A minibinder for the S23 ribosomal protein from the Parcubacteria group

Target sequence: MAYFHQDLTQAKWNALPKDKQILNVASELLRARNSLAHGYDDNFHNSMDRALELIDLSLNDRQQWLGGSLKELLRFREYLAGFYQARKPADDFSKLIENFLLFHPQSSLVRL

Starting binder: SLDALLQYLRGQINAIKKVIELSKEDDEFSDFRKYKKKELIENMEEAIEILKEVLKDMDKGSDEYKEAKSVYDEAKKALKALKENVKKNQ

Predicted complex (target, then binder):
Amino acid sequence: MAYFHQDLTQAKWNALPKDKQILNVASELLRARNSLAHGYDDNFHNSMDRALELIDLSLNDRQQWLGGSLKELLRFREYLAGFYQARKPADDFSKLIENFLLFHPQSSLVRL
Amino acid sequence: SLDALLQYLRGQINAIKKVIELSKEDDEFSDFRKYKKKELIENMEEAIEILKEVLKDMDKGSDEYKEAKSVYDEAKKALKALKENVKKNQ
């Protein structure tokens, strides 16, 4: 599979603090939700592919994603893959994003 | 710094309010939220104790004290609500 984020290396990703990694994933999830709301299927799949790529980079960042947080990020990848496989309403996607942001409590100051 | 601690606590308070709201219904994220609730309780207990000690050394007439005390009181209220939520949801 080709990288959807050109010039993004594992080393560059790992240099981002965990909260920045979380916000970048959330940004792609918000773009996917907006695409669902507007019926833009190609844009939805592109944003989902990008979100999964970033999550996989985070899963390989074993210095910042350890133990319980690593396990729960794997579980979120499963949830996300389920949404990719079975198209769901935008409101259900909002719930996924809100739960995802619990990985970083400071992120919950951002209004959804 | 005190400002950093207060901002951290405000974030944790907001996260507690959000996780309680999301817990009003059972869904595929209920096990994840159970994990996050435990983490939030532990982090809040630590941060509240630190702020409690900082408050002991502050001028109680200062605007800085009033702000910090308000965050402390709100944090204790949020922690209590989260513990009650965990008890209800097993």
């Amino acid at each position: 599979m080709a990288y959807f984020h050109q010039d993004l290396t594992q080393a560059k990703w790992n240099a981002l603090p965990k909260d920045k990694q979380i916000l970048n994933v959330a940004s792609e999830l918000l773009r996917a939700r907006n695409s669902l709301a507007h019926g833009y299927d190609d844009n939805f799949h592109n944003s989902m592919d990008r979100a999964l790529e970033l999550i996989d980079l985070s899963l390989n960042d074993r210095q910042q994603w350890l133990g319980g947080s690593l396990k729960e990020l794997l579980r979120f990848r499963e949830y996300l893959a389920g949404f990719y496989q079975a198209r769901k309403p935008a409101d259900d996607f909002s719930k996924l994003i809100e739960n995802f942001l619990l990985f970083h409590p400071q992120s919950s100051l951002v209004r959804l | 710094s005190l400002d950093a601690l207060l901002q951290y606590l405000r974030g944790q308070i907001n996260a507690i309010k959000k996780v309680i709201e999301l817990s009003k219904e059972d869904d595929e994220f209920s096990d994840f939220r159970k994990y996050k609730k435990k983490e939030l309780i532990e982090n809040m207990e630590e941060a509240i104790e630190i702020l409690k000690e900082v408050l002991k050394d502050m001028d109680k007439g200062s605007d800085e004290y009033k702000e910090a005390k308000s965050v402390y009181d709100e944090a204790k209220k949020a922690l209590k609500a989260l513990k009650e939520n965990v008890k209800k949801n097993q």

All structures and effects on binding described here were computed, not measured.

Mutant 1. The binder's loop residue Glu25, which grazed target Lys95, went to Phe, and Lys36 in helix 2, which lay against target Leu102 and hydrogen-bonded to its backbone, went to Asp. Following these mutations, the binder was predicted to bind less tightly than the starting design, which remained the incumbent. It could not be placed reliably on the target. A short carboxylate probably suited the greasy Leu102 poorly, though Phe25 may have shared the blame.

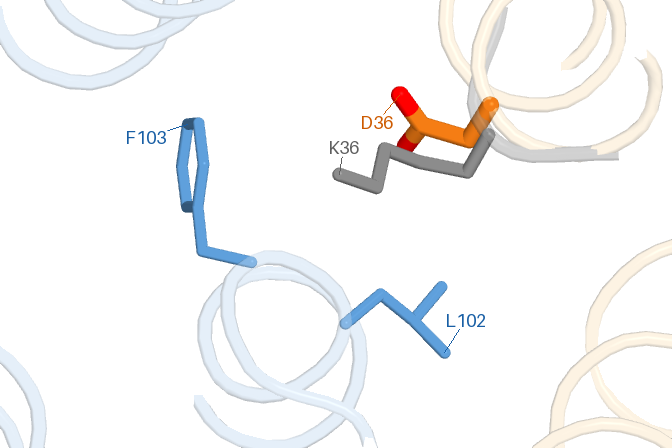
Lys36 to Asp, overlaid on the earlier pose beside target Leu102 and Phe103, with the old side chain gray, the new one orange and target residues blue. In every panel, a dashed line is a polar contact in that particular model; the text counts only contacts that most of the models share.

Mutant 2. Glu28 to Ser changed a loop residue that rested on target Tyr79 and made a backbone hydrogen bond to it; Leu40 to Asp changed a helix 2 residue that brushed target Pro105. What the pair did, basically, was reduce predicted binding. No dependable pose emerged. Less cover for Tyr79, or a charge beside the proline ring, could have been responsible.

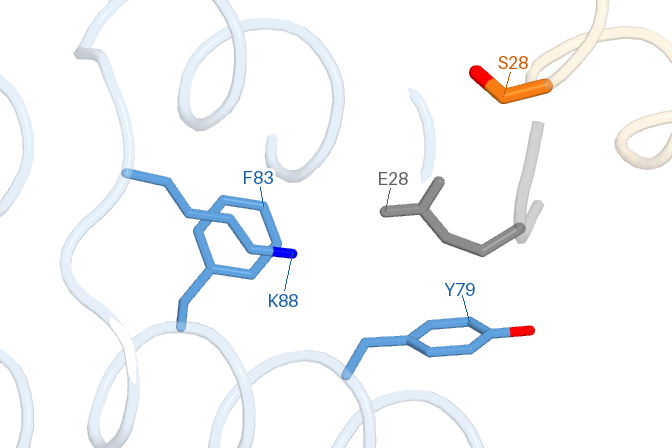
Glu28 to Ser, overlaid on the earlier pose near target Tyr79, Phe83 and Lys88.

Mutant 3. Gln12 in helix 1, just within reach of target Pro105, went to His, and loop residue Phe29, seated among target Phe76, Tyr79, Leu96 and Asn99, went to Leu. The computed verdict was an improved binder, which became the incumbent. His12 and Leu40 now both settled against Pro105, while Leu29 kept only Tyr79 and Asn99, and binder Glu28 lost its hydrogen bond. Better enclosure of the proline plausibly outweighed the losses in the loop.

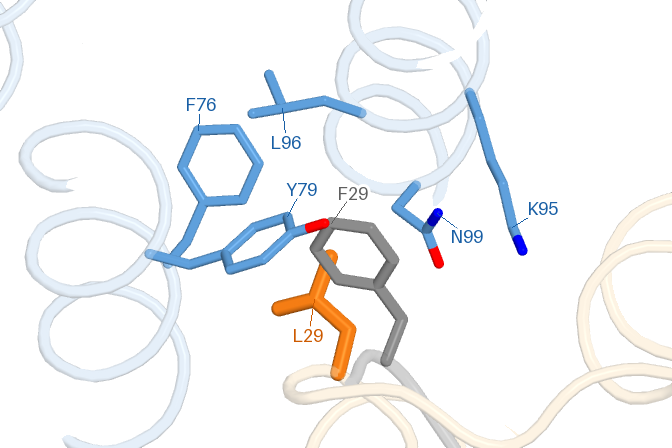
Phe29 to Leu among target Phe76, Tyr79, Leu96 and Asn99.

Mutant 4. Helix 2 received Lys36 to Ile and Glu42 to Lys. Lys36 had been lying on target Leu102 and Phe103, whereas Glu42 had no lasting contact. Modelled binding was greatly enhanced, and both mutations were carried forward. Ile36 covered the same two residues, Lys42 stayed off the interface, and binder Leu29 picked up target Phe76. The likeliest explanation was that a hydrophobic patch now met a hydrocarbon side chain without having to accommodate a charge, although the mutations were not tested separately.

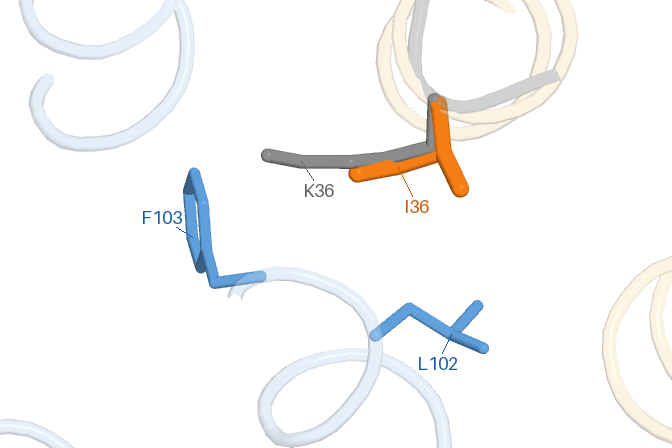
Lys36 to Ile beside target Leu102 and Phe103.

Mutant 5. Helix 1 took Ala4 to Val, away from the interface; Val19 to Leu, on target Leu102; and Leu22 to Phe, against target Lys95, Glu98 and Asn99. This binder was expected to bind less avidly than the incumbent. Leu19 and Phe22 kept the same partners, and the helix even added contacts with target Gln106, Ser108 and Leu109. The contacts did not explain the loss; the larger side chains may simply have fitted less comfortably.

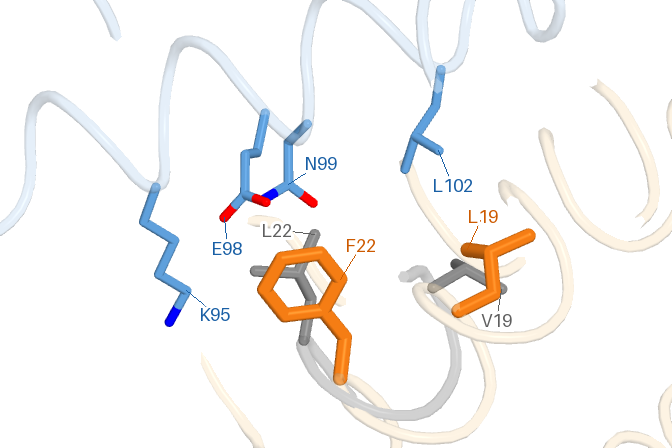
Leu22 to Phe and Val19 to Leu, with target Lys95, Glu98, Asn99 and Leu102.

Mutant 6. Lys18 to Asn removed a helix 1 side chain that salt-bridged target Glu98 and leaned on Leu102. With it came Leu22 to Ile, beside target Lys95, Glu98 and Asn99, and Phe32 to Trp in helix 2, amid target Glu72, Asn99, Leu102 and Phe103. Following these changes, the binder was predicted to hold about as tightly as the incumbent, which was retained. The pose, however, was different: Asn18 hydrogen-bonded to target Arg62, Ile22 met target Leu70 and Lys71, and Trp32 lay across target Lys71, Leu74 and Arg75. The tie therefore said little about tolerance at the original site.

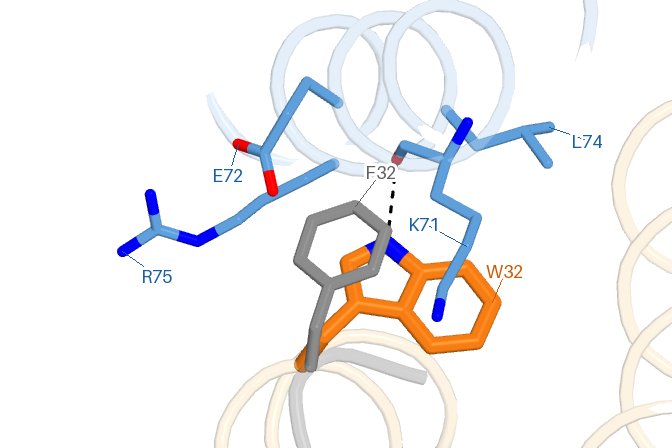
Phe32 to Trp near target Lys71, Leu74 and Arg75, with the old binder overlaid on the new pose.

Mutant 7. Leu22 to Asp and Phe32 to Val altered two side chains packed around target Asn99, and Arg33 to Gln altered one hydrogen-bonded to it. Their net effect was to reduce predicted binding sharply. No convincing complex formed in the model. Shrinking the aromatic ring probably left a hollow, and Asp22 would have faced the like charge of target Glu98.

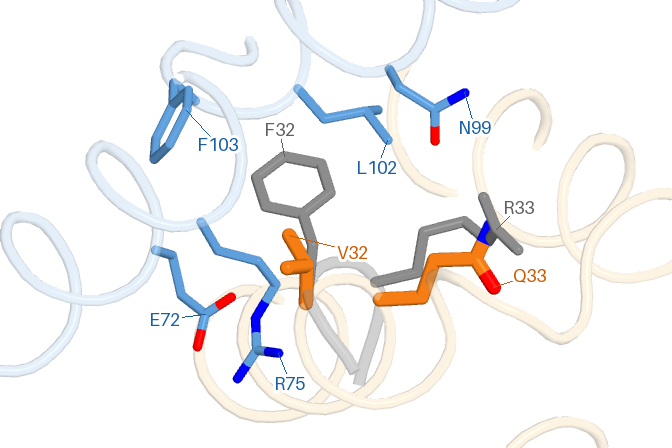
Phe32 to Val and Arg33 to Gln, overlaid on the earlier pose by target Glu72, Asn99, Leu102 and Phe103.

Mutant 8. Gln7 to Leu and Tyr8 to Phe changed helix 1 residues whose backbones hydrogen-bonded to target Gln106, and Leu40 to Phe enlarged a side chain on target Pro105. The modelled verdict was a better binder, and it took over as incumbent. Phe40 spanned target Leu102 and Pro105, and binder Glu28 gained a salt bridge to target Lys88, while Leu7 and Phe8 only skimmed the surface. Broader hydrophobic cover from Phe40 seemed the most plausible contribution, though it was not isolated.

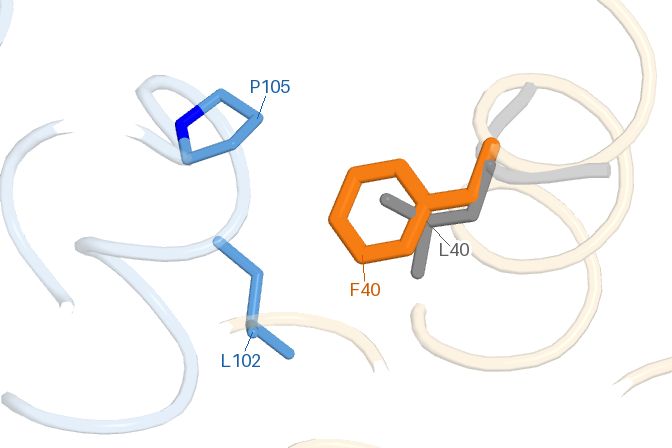
Leu40 to Phe beside target Leu102 and Pro105.

Mutant 9. The binder took Lys18 to Phe at the salt bridge with target Glu98, Leu29 to Met against target Phe76, Tyr79 and Asn99, and Phe32 to Val over target Leu102 and Phe103. Computed binding was severely diminished, and the pose was uncertain. The valine was shared with mutant 7, again suggesting a need for bulk at position 32, but losing the salt bridge could also have mattered.

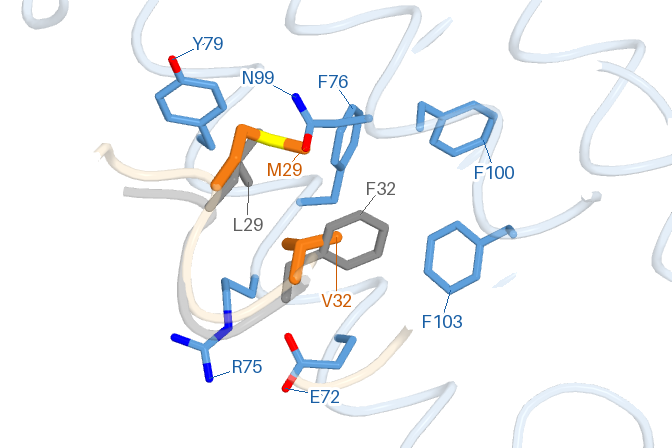
Phe32 to Val and Leu29 to Met, overlaid on the earlier pose by target Phe76, Tyr79, Asn99 and Phe103.

Mutant 10. Val19, on target Leu102, went to Ser; Leu29, against target Phe76 and Tyr79, went to Ala; and Asp31 in helix 2, salt-bridged to target Arg75, went to Glu. The binder was expected to bind far less avidly than the incumbent, and it found no well-defined position. Since Glu31 preserved the charge, stripping hydrocarbon from the other two sites was the more natural suspect.

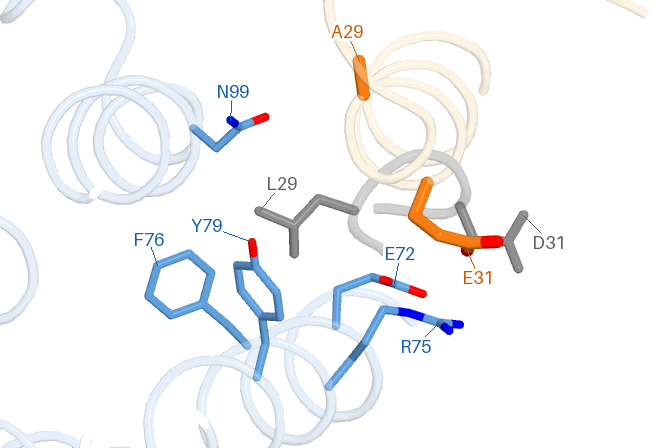
Leu29 to Ala and Asp31 to Glu, overlaid on the earlier pose by target Arg75, Phe76 and Tyr79.

Mutant 11. Phe32 to Leu and Ile36 to Phe moved the aromatic ring one turn along helix 2, between positions that both touched target Leu102 and Phe103. After this exchange, the binder was predicted to bind much less tightly, with no trustworthy pose. Hydrophobicity alone was apparently insufficient: leucine may have underfilled one site, or phenylalanine crowded the other.

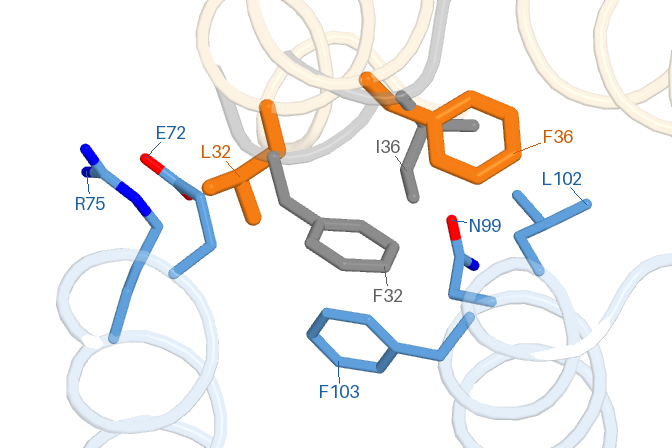
Phe32 to Leu and Ile36 to Phe, overlaid on the earlier pose by target Asn99, Leu102 and Phe103.

Mutant 12. Arg10 in helix 1, glancing off target Leu109, went to Lys, and Asp31, paired with target Arg75, went to Gly. What this did, essentially, was leave predicted binding as it was, so the incumbent stood. Lys10 lay more fully on Leu109 and binder Phe8 made a backbone hydrogen bond to target Gln106, while Gly31 hardly reached Arg75. Either that salt bridge was worth little or the new contacts made up for it.

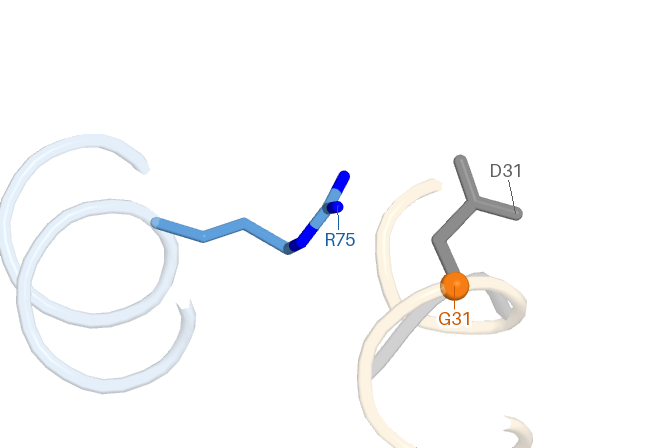
Asp31 to Gly opposite target Arg75.

Mutant 13. Arg10 to Tyr and Glu25 to Lys changed residues in light contact with target Leu109 and Lys95, respectively, and Gly11 to Asn changed one whose backbone hydrogen-bonded to target Ser108. The computed verdict was an impaired binder. Tyr10 and Lys25 had no persistent partners, and Asn11 leaned on target Gln106 instead of making the hydrogen bond. A side chain at position 11 may have hindered the close approach of helix 1.

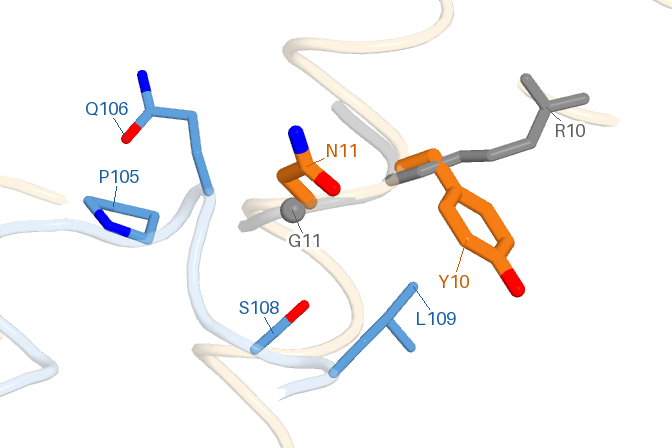
Gly11 to Asn and Arg10 to Tyr, with target Pro105, Gln106, Ser108 and Leu109.

Mutant 14. Leu22, against target Glu98 and Asn99, went to Tyr. Tyr35 in helix 2, which covered target Gly68, Ser69 and Glu72 and hydrogen-bonded to the Ser69 backbone, went to His. Modelled binding was greatly diminished. His35 kept only Glu72, presumably being too short to reach the rest. Tyr22 hydrogen-bonded to Glu98, but binder Lys18 lost both its salt bridge there and its hold on target Leu102, and Leu29 slipped off target Phe76. The new hydrogen bond may thus have displaced more useful contacts.

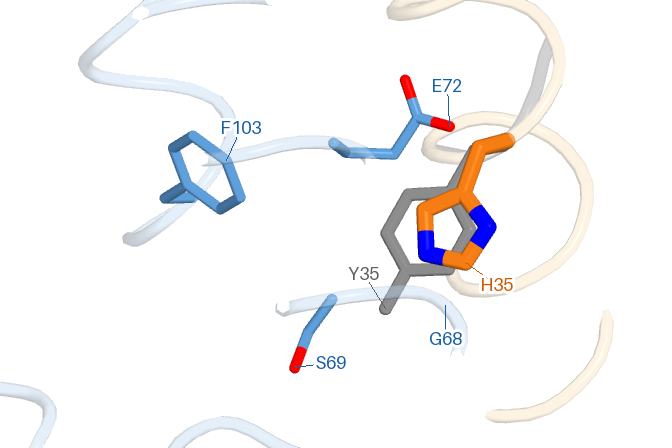
Tyr35 to His beside target Gly68, Ser69 and Glu72.

Mutant 15. Leu7 to Gln reverted a residue at the fringe of target Gln106 and Leu109, while Glu46 to Val in helix 2 and Lys77 to Glu in helix 3 lay outside the interface. The binder was expected to bind about as avidly as the incumbent, which stayed. Contacts were essentially unchanged, suggesting that Leu7 had contributed little to mutant 8.

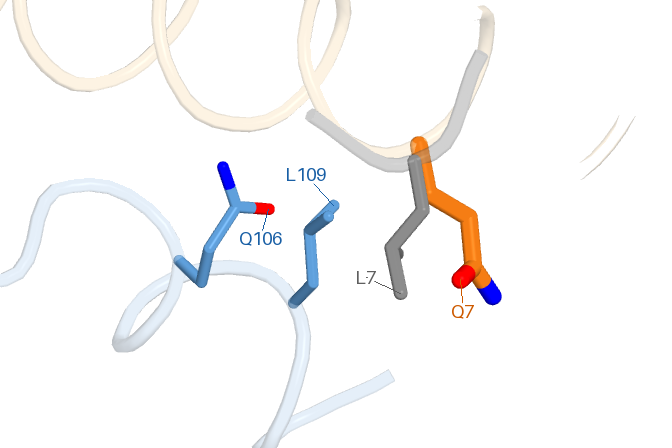
Leu7 to Gln near target Gln106 and Leu109.

Mutant 16. His12, on target Pro105, went to Tyr, and Leu29, on target Phe76, Tyr79 and Asn99, went back to Phe. Following these mutations, predicted binding was about as tight as before, and neither was kept. Tyr12 stayed on the proline, and Phe29 also reached target Lys95 and Leu96. Binder Asp27 gained a salt bridge to Lys95, while Glu28 traded its bridge to target Lys88 for a backbone hydrogen bond to Tyr79. Both sites seemed to accept either residue, with no net benefit from the extra contacts.

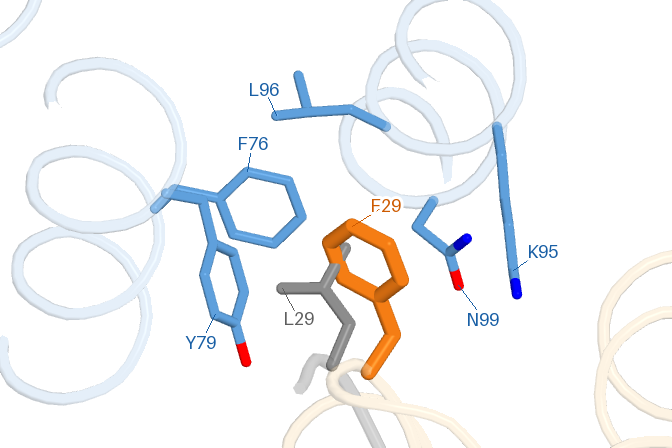
Leu29 to Phe among target Phe76, Tyr79, Lys95, Leu96 and Asn99.

Mutant 17. The loop took Glu28 to Thr, at the contact with target Tyr79 and Lys88, and Leu29 to Val, against target Phe76, Tyr79 and Asn99. The upshot was a steep reduction in computed binding. Val29 kept the same neighbours, and Thr28 stayed on Tyr79 with a backbone hydrogen bond but no salt bridge. That hardly explained so large a drop, since earlier incumbents had managed without the bridge; the shorter valine may have packed less deeply.

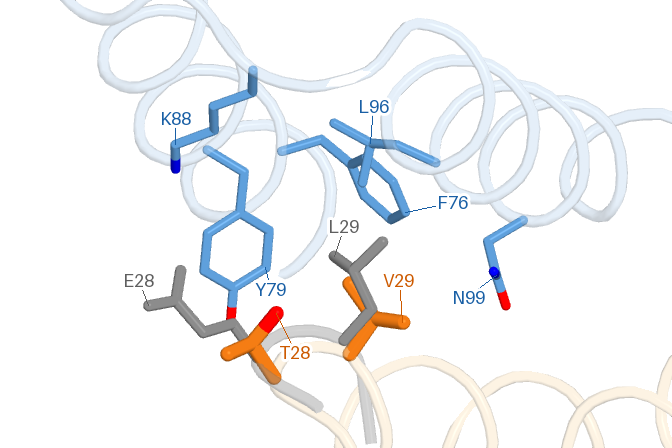
Leu29 to Val and Glu28 to Thr, with target Phe76, Tyr79, Lys88 and Asn99.

Mutant 18. Lys18 to Val and Asp31 to Gly removed the binder's salt bridges to target Glu98 and Arg75, respectively. The predicted verdict was a badly impaired binder. It adopted another pose, with Val18 on target Leu70 and Gly31 scarcely meeting Arg75. Because Gly31 had been tolerated in mutant 12, losing Lys18 was the likelier cause, in keeping with the shifted pose of mutant 6.

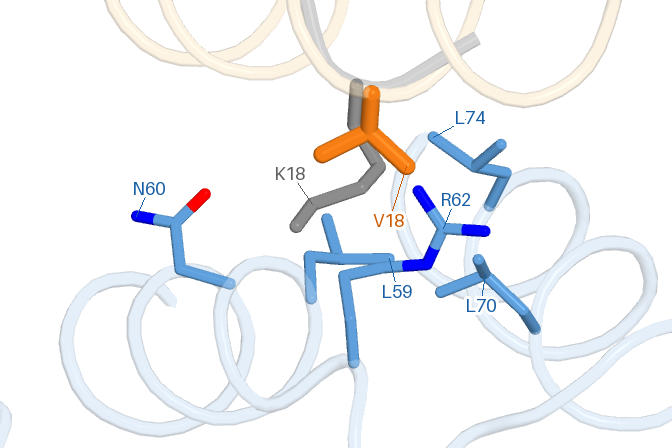
Lys18 to Val near target Arg62, Leu70 and Leu74, with the old binder overlaid on the new pose.

The best design was mutant 8, predicted to bind far better than the start and modelled with a confident interface. It carried Gln7 to Leu, Tyr8 to Phe, Gln12 to His, Phe29 to Leu, Lys36 to Ile, Leu40 to Phe and Glu42 to Lys.

Final binder: SLDALLLFLRGHINAIKKVIELSKEDDELSDFRKYIKKEFIKNMEEAIEILKEVLKDMDKGSDEYKEAKSVYDEAKKALKALKENVKKNQ

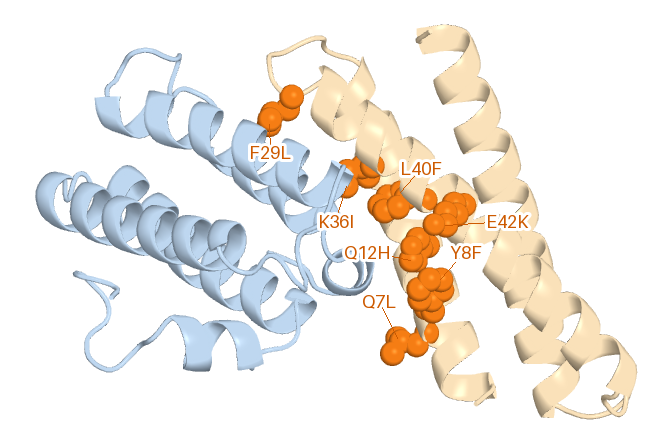
The final complex, with the target pale blue, the binder pale orange and side chains that differ from the start as orange spheres.

The predictions favored well-fitted hydrophobic cover over target Leu102, Phe103 and Pro105. On the binder, that meant Phe at 32, a compact aliphatic Ile at 36, Phe at 40, Val at 19 and a ring, His or Tyr, at 12. Target Phe76 and Tyr79 were best served by Leu or Phe at 29, with Glu at 28 alongside. Around that core, the models preferred Lys18 paired with target Glu98, a medium-sized Leu22, Arg33 hydrogen-bonded to target Asn99, Tyr35 reaching the backbone of target Ser69, and Gly11 close to target Ser108. Binder positions 7 and 31 looked more forgiving.

Since mutations always came in groups, the things to avoid were inferences too: acidic residues at 22, 36 or 40, smaller side chains at 32 or 35, Ala or Val at 29, aromatic bulk at 22 or 36, and replacement of Lys18, which never left the binder securely in its original pose.